Interviewer: Which surface of the target does this antibody Fv cover?

Designer: The target is an IPExxxVDY family protein from Cytophagales, and the site spans a helix face, neighbouring strands and loops. Every structure and binding outcome here is a computer prediction rather than a measurement.

Interviewer: The target sequence is: MKKSKLLVDNLYEFDLLGFVAPIKDYKMAWVINNCLNIRLVKTKDFELHFLDDSALKISQFIIEKDHGYIQLLKNRSFNENGNVHYLIPELKIMDYFLLMQDLTFDLNIYAYIEQLSKSNFIQNVVRLDVNKIKSKENLLTY

The starting antibody is: VH: QVQLVQSGAEVKKPGASVKVSCKASGYTSTYDQMHWVRQAPGQGLEWMGYIDPGDGYAKYNEKFRGKATMTSDTSASTAYMELSSLRSDDTAVYYCARWTVRSDTMHYWGQGTTVTVSS VL: DIVMTQSPSTLSASVGDRVTITCKASQDIFLSIAWYQQKPGKAPKLLISDSKKLKSGVPSRFSGSGSGTEFTLTISSLQPDDFATYFCQQHILIPKTFGQGTKLEIK

This is the structural model for those sequences.
């Protein structure tokens, strides 16, 4: 079921990581799962609908928890014409985003960054300040 | 406050090796990294790589792979960078810098170690 | 590797002047740029991270701007302590890379 883009006053209550990793989505999920000892699972593509009636289908993998979630989103998408579209156009260098919400405060984002940075498949991982991203509403799937 | 104190200047002949030390004091995070940066005389700054002092994992700029070896001694709060098979163009000031994961920047720098390679 | 190109290489200015140093990245680095000040015989000192974020203890006359591929460091009113060499550095890709530096000299 596609989730409509939700306008919320100020709710960006997750940590955001960006990845430079030019690998396919299943491989990216496998790498992250192994680095962090977690179990991201492929789900239905995330669909983002724009005011001009255009749509963007984004590959995603999710872990849902009682007190949060972990979500992997592919930044680049191709339409039927082969044109490239971006979930976050101002961050074209990023291949993937990882959103991590843990309202129990058990998540140690710095430990995750350390482990991810050691992978030979990840050229770089960067913690991003969501509030500095112009297109940040495109990340709201819940 | 983190303070980084490096070993003293070294004069070496071509073909020798040198090991530069960088001792950290003050508060440090277990997730921070020790980065190494070189500056040849009259030149800019060049990133060499880093070591994670927690488990000894090192990541190198490919330019320096095989030339530089980064190690750490957690009990002494000291990182090391060894240069092998020294050449005259290895003459430079070598800095350690503490990278903080929270800001993704090198905030704390050592004073630098001058390595001079001359015949 | 991402190439960082600074301009000018040398800048002569007087106390009280407003100066601007430009840094261009060879590809889009978003906001992932830092600015450093280096005085002769000393280690670099971090001034600004993430394009605009002024580090604690750095005077407010220093400011940064830009995103994507073009960035500036501005000193609004030069003080005697500001004569130094300035470097930009990208931190979005490994290897991390620095600009060649801009030497700010007293006129």
């Amino acid at each position: 079921m596609k989730k409509s883009k939700l306008l919320v006053d100020n709710l960006y209550e997750f940590d955001l990581l960006g990845f430079v990793a030019p690998i396919k989505d299943y491989k990216m999920a496998w790498v992250i799962n192994n680095c962090l000892n977690i179990r991201l699972v492929k789900t239905k593509d995330f669909e983002l609908h724009f005011l001009d009636d255009s749509a963007l289908k984004i590959s995603q993998f999710i872990i849902e928890k009682d007190h949060g979630y972990i979500q992997l989103l592919k930044n680049r998408s191709f339409n039927e014409n082969g044109n490239v579209h971006y979930l976050i156009p101002e961050l074209k260098i990023m291949d993937y985003f990882l959103l991590m919400q843990d309202l129990t405060f058990d998540l140690n984002i710095y430990a995750y960054i350390e482990q991810l940075s050691k992978s030979n498949f990840i050229q770089n991982v960067v913690r991003l300040d969501v509030n500095k991203i112009k297109s940040k509403e495109n990340l709201l799937t819940y | 406050q983190v303070q980084l104190v490096q070993s003293g200047a070294e004069v070496k002949k071509p073909g020798a090796s040198v090991k530069v030390s960088c001792k950290a004091s003050g508060y440090t995070s277990t997730y921070d990294q020790m980065h190494w940066v070189r500056q040849a005389p009259g030149q800019g700054l060049e990133w060499m790589g880093y070591i994670d002092p927690g488990d000894g994992y090192a990541k190198y700029n490919e330019k320096f792979r095989g030339k530089a070896t980064m190690t750490s001694d957690t009990s002494a709060s000291t990182a090391y960078m060894e240069l092998s098979s020294l050449r005259s163009d290895d003459t430079a000031v070598y800095y350690c810098a503490r990278w903080t994961v929270r800001s993704d920047t090198m905030h704390y720098w050592g004073q630098g170690t001058t390595v001079t390679v001359s015949s | 590797d991402i190439v960082m190109t600074q301009s000018p290489s040398t800048l002569s200015a007087s106390v009280g002047d407003r100066v601007t140093i430009t840094c261009k990245a060879s590809q889009d680095i978003f906001l992932s740029i830092a600015w450093y000040q280096q005085k002769p015989g000393k280690a670099p000192k971090l001034l600004i991270s993430d394009s605009k974020k002024l580090k604690s203890g750095v005077p407010s006359r220093f400011s940064g701007s830009g995103s994507g591929t073009e960035f500036t460091l501005t000193i609004s009113s030069l003080q005697p302590d500001d004569f130094a060499t300035y470097f930009c550095q990208q931190h979005i890709l490994i290897p991390k890379t620095f600009g060649q530096g801009t030497k700010l000299e007293i006129k």

Numbering runs sequentially along each chain. Antibody residues are marked heavy or light; all others are the target's.

Does the heavy Asp104→Tyr variant bind less well than the starting design?

Designer: Yes, less well, by prediction. Neither antibody is placed reliably on the target, so contacts can't say why.

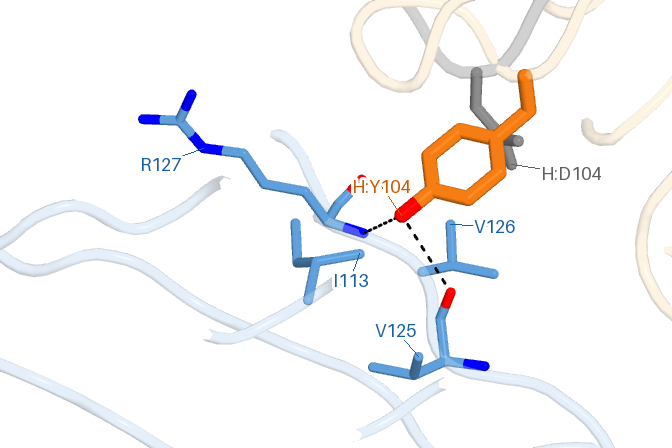
Heavy Asp104→Tyr beside target Val126 and Arg127, with the old side chain gray, the new orange and the target's residues blue. Only one of the repeated predictions is pictured each time, with dashes for its possible hydrogen bonds; the text follows the consensus of the predictions, so the two can differ.

Interviewer: Would heavy Asp55→Leu with light Phe30→Met be expected to raise or lower binding?

Designer: Lower it, most likely. These CDR-H2 and CDR-L1 mutations leave the binding position uncertain.

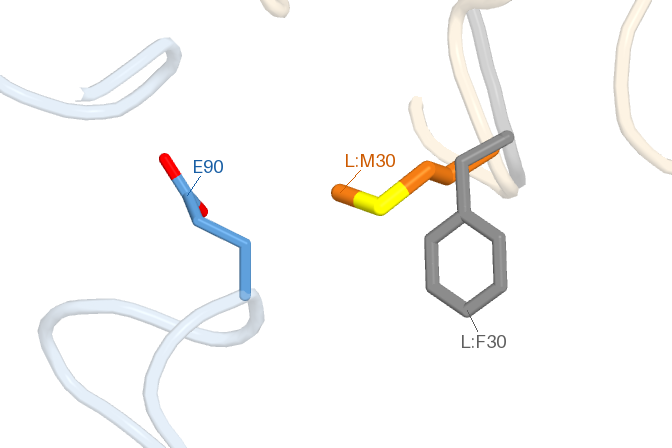
Light Phe30→Met near target Glu90, with the old binder overlaid on the new pose.

Interviewer: Does heavy Tyr57→Ser with light His91→Leu reduce affinity?

Designer: Yes, predicted affinity decreases. CDR-H2 and CDR-L3 each lose a ring, but there is still no dependable interface to interpret.

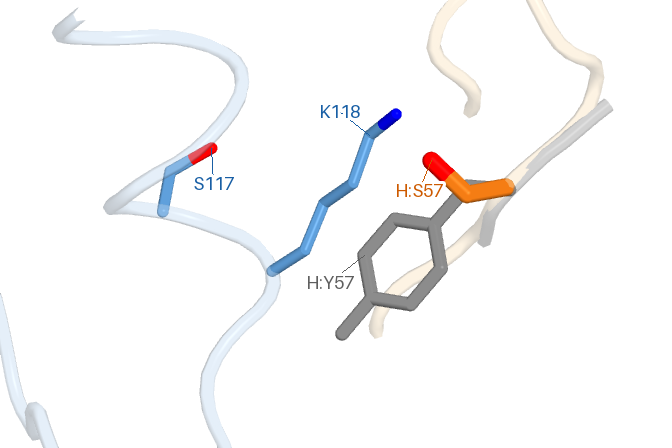
Heavy Tyr57→Ser near target Ser117 and Lys118.

Interviewer: Does the light Ser32→Phe variant bind less well?

Designer: No, it is predicted to bind better. The antibody now takes a definite position, with this CDR-L1 ring against target Val126 and Leu128. A large nonpolar side chain probably covers that hydrophobic patch as serine cannot. This becomes the current lead.

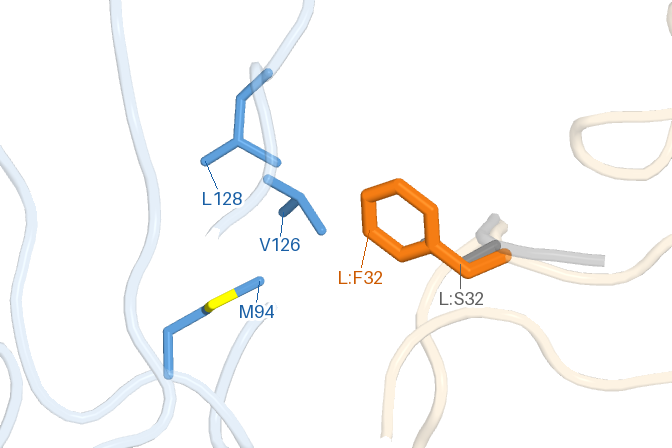
Light Ser32→Phe with target Met94, Val126 and Leu128.

Interviewer: Relative to the current lead, would heavy Val101→Thr raise or lower binding?

Designer: Lower it, the prediction says. In CDR-H3, valine rests against target Tyr110. Threonine keeps that contact and adds Ile113, but its hydroxyl may suit those hydrophobic neighbours poorly. Heavy Lys59 also loses its hydrogen bond to the target's Ser117 backbone.

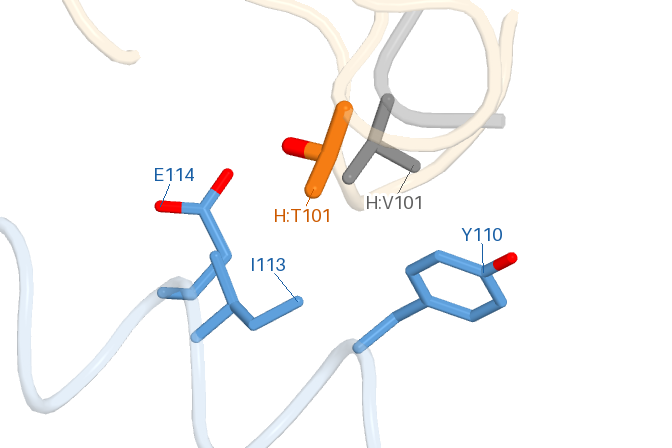
Heavy Val101→Thr with target Tyr110, Ile113 and Glu114.

Interviewer: Does light Phe30→Ser with light Phe32→Thr reduce affinity?

Designer: Yes, computed affinity falls sharply. In the current lead, light Phe30 lies against target Glu90, Leu91 and Ile133, while light Phe32 covers Val126 and Leu128. With small polar replacements the antibody has no settled position, plausibly because so much nonpolar contact disappears.

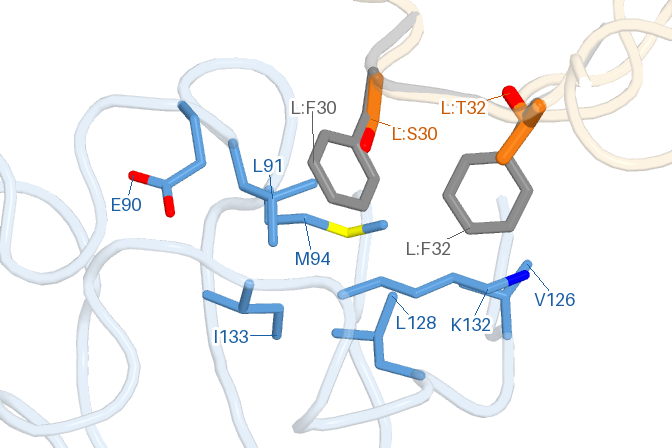
Light Phe30→Ser and Phe32→Thr overlaid on the earlier pose, with target Glu90, Leu91, Val126 and Leu128.

Interviewer: Does the heavy Val101→Arg variant bind less well?

Designer: Yes, less well in the prediction, and its placement becomes unreliable. A long, charged side chain may fit badly where valine meets target Tyr110.

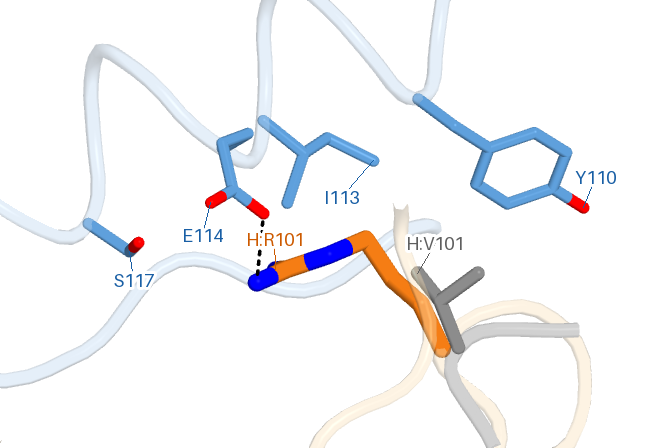
Heavy Val101→Arg with target Tyr110, Ile113 and Glu114.

Interviewer: Would heavy Tyr31→Ala with light Gln27→Arg be expected to raise or lower binding?

Designer: Neither; it likely stays about the same. In CDR-H1, alanine gives up a hydrogen bond to target Asn108 and packing against Tyr110, Ala111 and Glu114, only grazing the last. Light Arg27 in CDR-L1 makes fuller contact with target Ile93, which might compensate. The current lead stays.

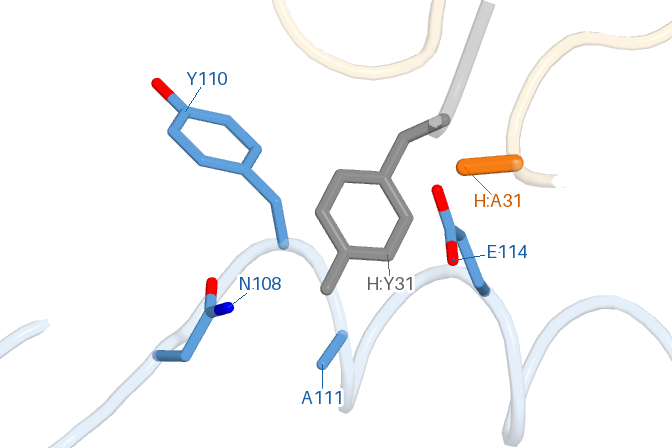
Heavy Tyr31→Ala with target Asn108, Tyr110, Ala111 and Glu114.

Interviewer: Does heavy Arg102→Val with light Ile92→Phe reduce affinity?

Designer: Yes, modelled affinity drops steeply, and no trustworthy pose remains. Heavy Arg102 only brushes target Tyr110, whereas light Ile92 in CDR-L3 nestles among Ile93, Met94 and Val126. A bulky ring could crowd that spot, though neither mutation is tested alone.

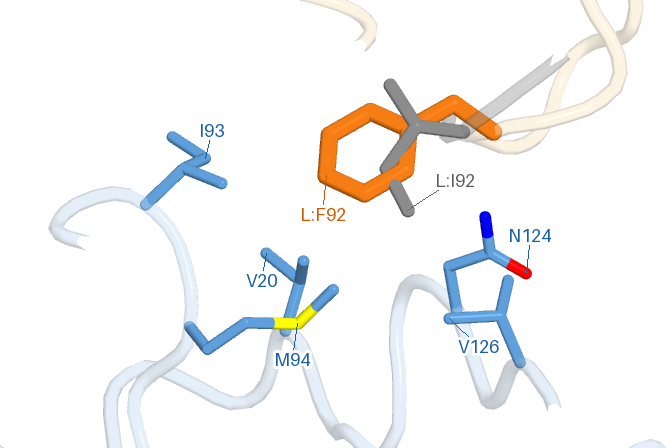
Light Ile92→Phe with target Ile93, Met94 and Val126.

Interviewer: Does heavy Tyr57→Asp with light Ile94→Thr bind less well?

Designer: Yes, it is predicted to. Heavy 57 stops packing against target Lys118, light 94 loses its faint contact with Gln123, and heavy Asp52 loses its salt bridge to Lys118. A ring along that lysine's hydrocarbon stem may be worth more than another negative charge.

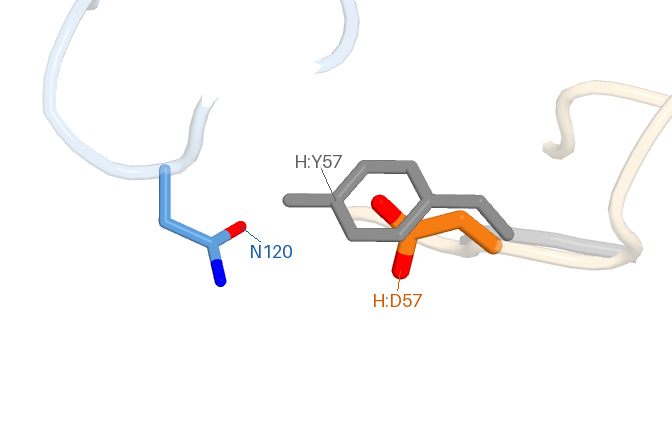
Heavy Tyr57→Asp near target Asn120, with the old binder overlaid on the new pose.

Interviewer: Would heavy Gly54→Lys with heavy Asp104→Tyr be expected to raise or lower binding?

Designer: Raise it, most likely, and both join the current lead. Where glycine makes no lasting contact, heavy Lys54 forms a salt bridge with target Glu114, although it approaches positive Lys118. In CDR-H3, heavy Tyr104 turns a glancing contact with Val126 into packing and hydrogen-bonds to the Arg127 backbone. That tyrosine alone fares worse in the starting design, so it may need an already anchored antibody, or the lysine may supply the gain.

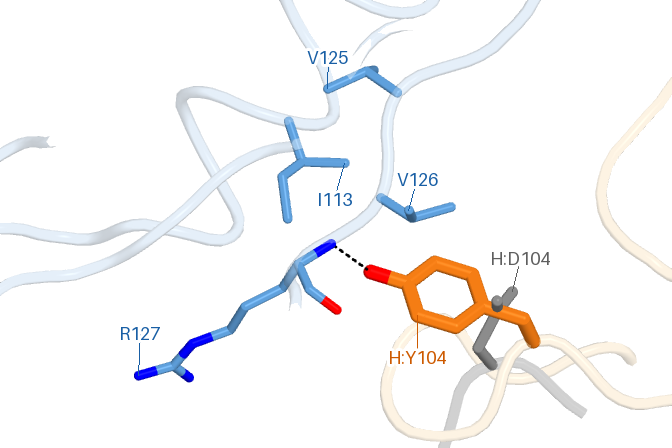
Heavy Asp104→Tyr with target Ile113, Val125, Val126 and Arg127.

Interviewer: Does light Phe30→Asp with light Phe32→Leu reduce affinity?

Designer: Yes, predicted affinity decreases greatly, and the pose becomes uncertain. Aspartate would put negative charge beside target Glu90, and leucine may not span Leu91, Met94, Val126 and Leu128 as the ring does. Either could be responsible.

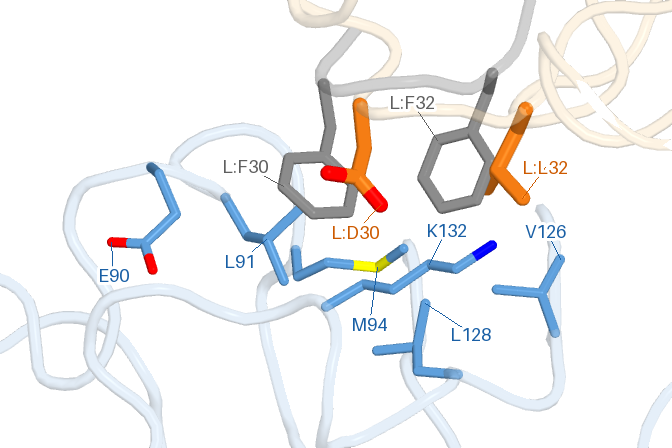
Light Phe30→Asp and Phe32→Leu with target Glu90, Leu91, Met94, Val126 and Leu128.

Interviewer: Does the heavy Asp52→Tyr variant bind less well?

Designer: No, modelled binding improves, and the mutation is kept. This CDR-H2 aspartate pairs with target Lys118 but sits near negative Glu114. Tyrosine lies against both, probably trading the salt bridge for broader contact and less repulsion at this position. Heavy Val101 also reaches target Ile113.

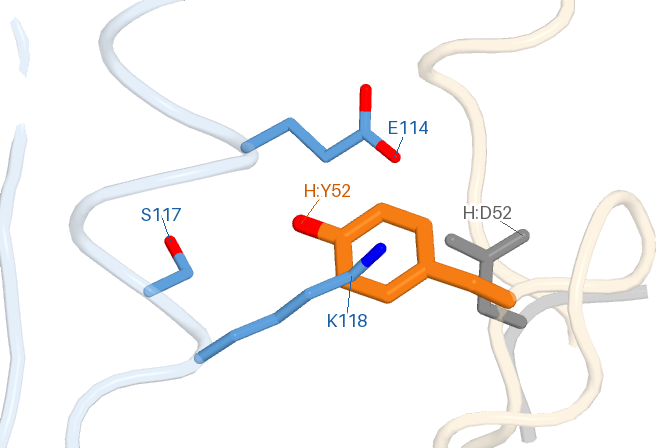
Heavy Asp52→Tyr with target Glu114, Ser117 and Lys118.

Interviewer: Would heavy Val101→Lys with heavy Arg102→Phe be expected to raise or lower binding?

Designer: Lower it, most likely. Lysine keeps target Tyr110 but loses Ile113. Heavy Arg102 by now packs against Tyr110 and hydrogen-bonds to it, while phenylalanine finds no consistent partner. Both losses may matter.

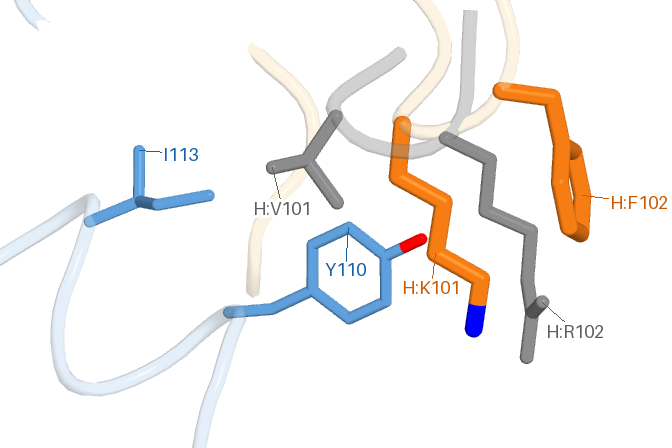
Heavy Val101→Lys and Arg102→Phe with target Tyr110 and Ile113.

Interviewer: Does heavy Tyr57→Phe with light Lys53→Ser reduce affinity?

Designer: No, computed affinity increases, so both carry forward. The ring stays against target Lys118 but loses its hydrogen bond to that residue's backbone. In CDR-L2, light Ser53 skims target Lys132, where the original lysine has no stable contact. Removing positive charge there might help, but the contacts don't clearly explain the gain.

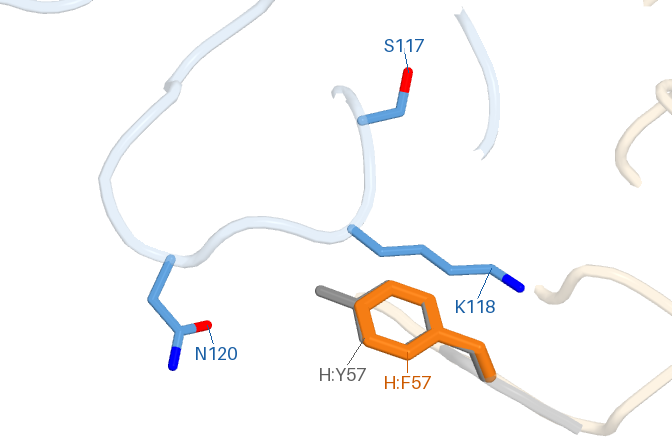
Heavy Tyr57→Phe with target Ser117, Lys118 and Asn120.

Interviewer: Does the light Phe30→Leu variant bind less well?

Designer: Yes, far less well, by prediction. Leucine keeps target Leu91 but exchanges Glu90 for Ile93. Meanwhile light Phe32 loses Met94 and light Ile92 loses Val126. The ring seems to help seat the whole hydrophobic cluster.

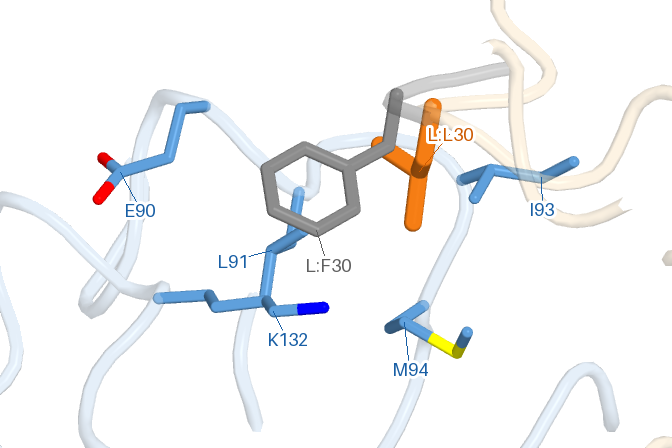
Light Phe30→Leu with target Glu90, Leu91, Ile93 and Met94.

Interviewer: Would light Ile94→Lys be expected to raise or lower binding?

Designer: Neither; it would likely leave binding about unchanged. A marginal CDR-L3 contact with target Gln123 becomes a hydrogen bond to its backbone, perhaps merely replacing one with water. The current lead stays.

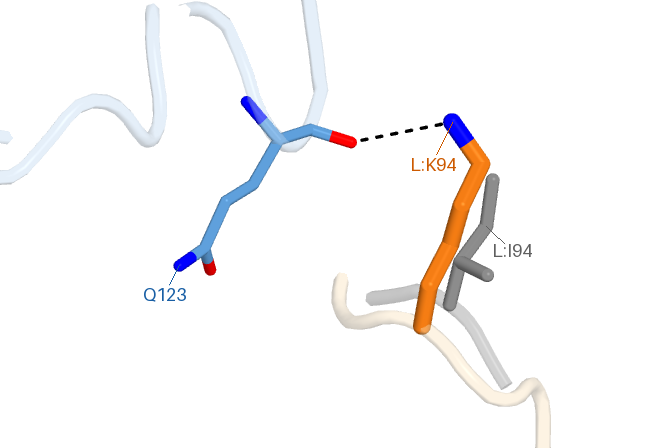
Light Ile94→Lys beside target Gln123.

Interviewer: Which design comes out best overall?

Designer: The one carrying heavy Asp52→Tyr, Gly54→Lys, Tyr57→Phe and Asp104→Tyr, with light Ser32→Phe and Lys53→Ser. It is predicted to bind far better than the start, with a confidently modelled interface.

Its sequence is: VH: QVQLVQSGAEVKKPGASVKVSCKASGYTSTYDQMHWVRQAPGQGLEWMGYIYPKDGFAKYNEKFRGKATMTSDTSASTAYMELSSLRSDDTAVYYCARWTVRSYTMHYWGQGTTVTVSS VL: DIVMTQSPSTLSASVGDRVTITCKASQDIFLFIAWYQQKPGKAPKLLISDSKSLKSGVPSRFSGSGSGTEFTLTISSLQPDDFATYFCQQHILIPKTFGQGTKLEIK

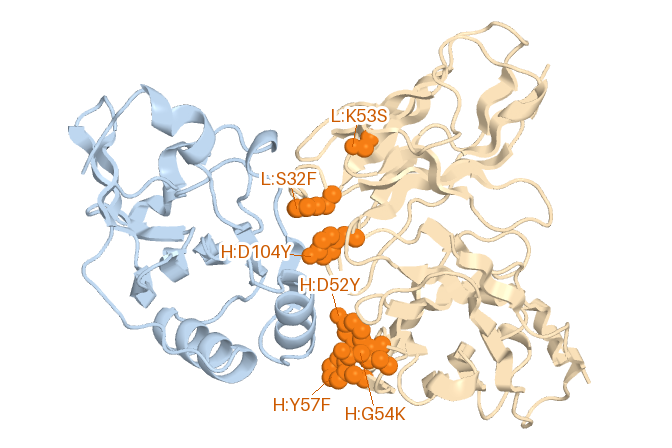
The final complex, with the target pale blue, the antibody pale orange and side chains that differ from the start as orange spheres.

Interviewer: What does this target want from a binder?

Designer: The predictions favor aromatic cover of its hydrophobic patch: light Phe32 on target Met94, Val126 and Leu128, and light Phe30 on Glu90 and Leu91. Beside them, branched light Ile92 fits among Val20, Ile93, Met94 and Val126.

Along the helix, they favor compact, nonpolar heavy Val101 against target Tyr110 and Ile113, and rings at heavy 52 and 57 against Lys118. Heavy Lys54 pairing with Glu114 and heavy Tyr104 on the strand at Val126 and Arg127 are supported only together.

They argue against removing the light 30 and 32 rings, putting polar or charged residues at heavy 101 and, less certainly, enlarging light 92 or making heavy 57 small and polar. Here, well-fitted packing appears a better guide to predicted binding than any single hydrogen bond or salt bridge.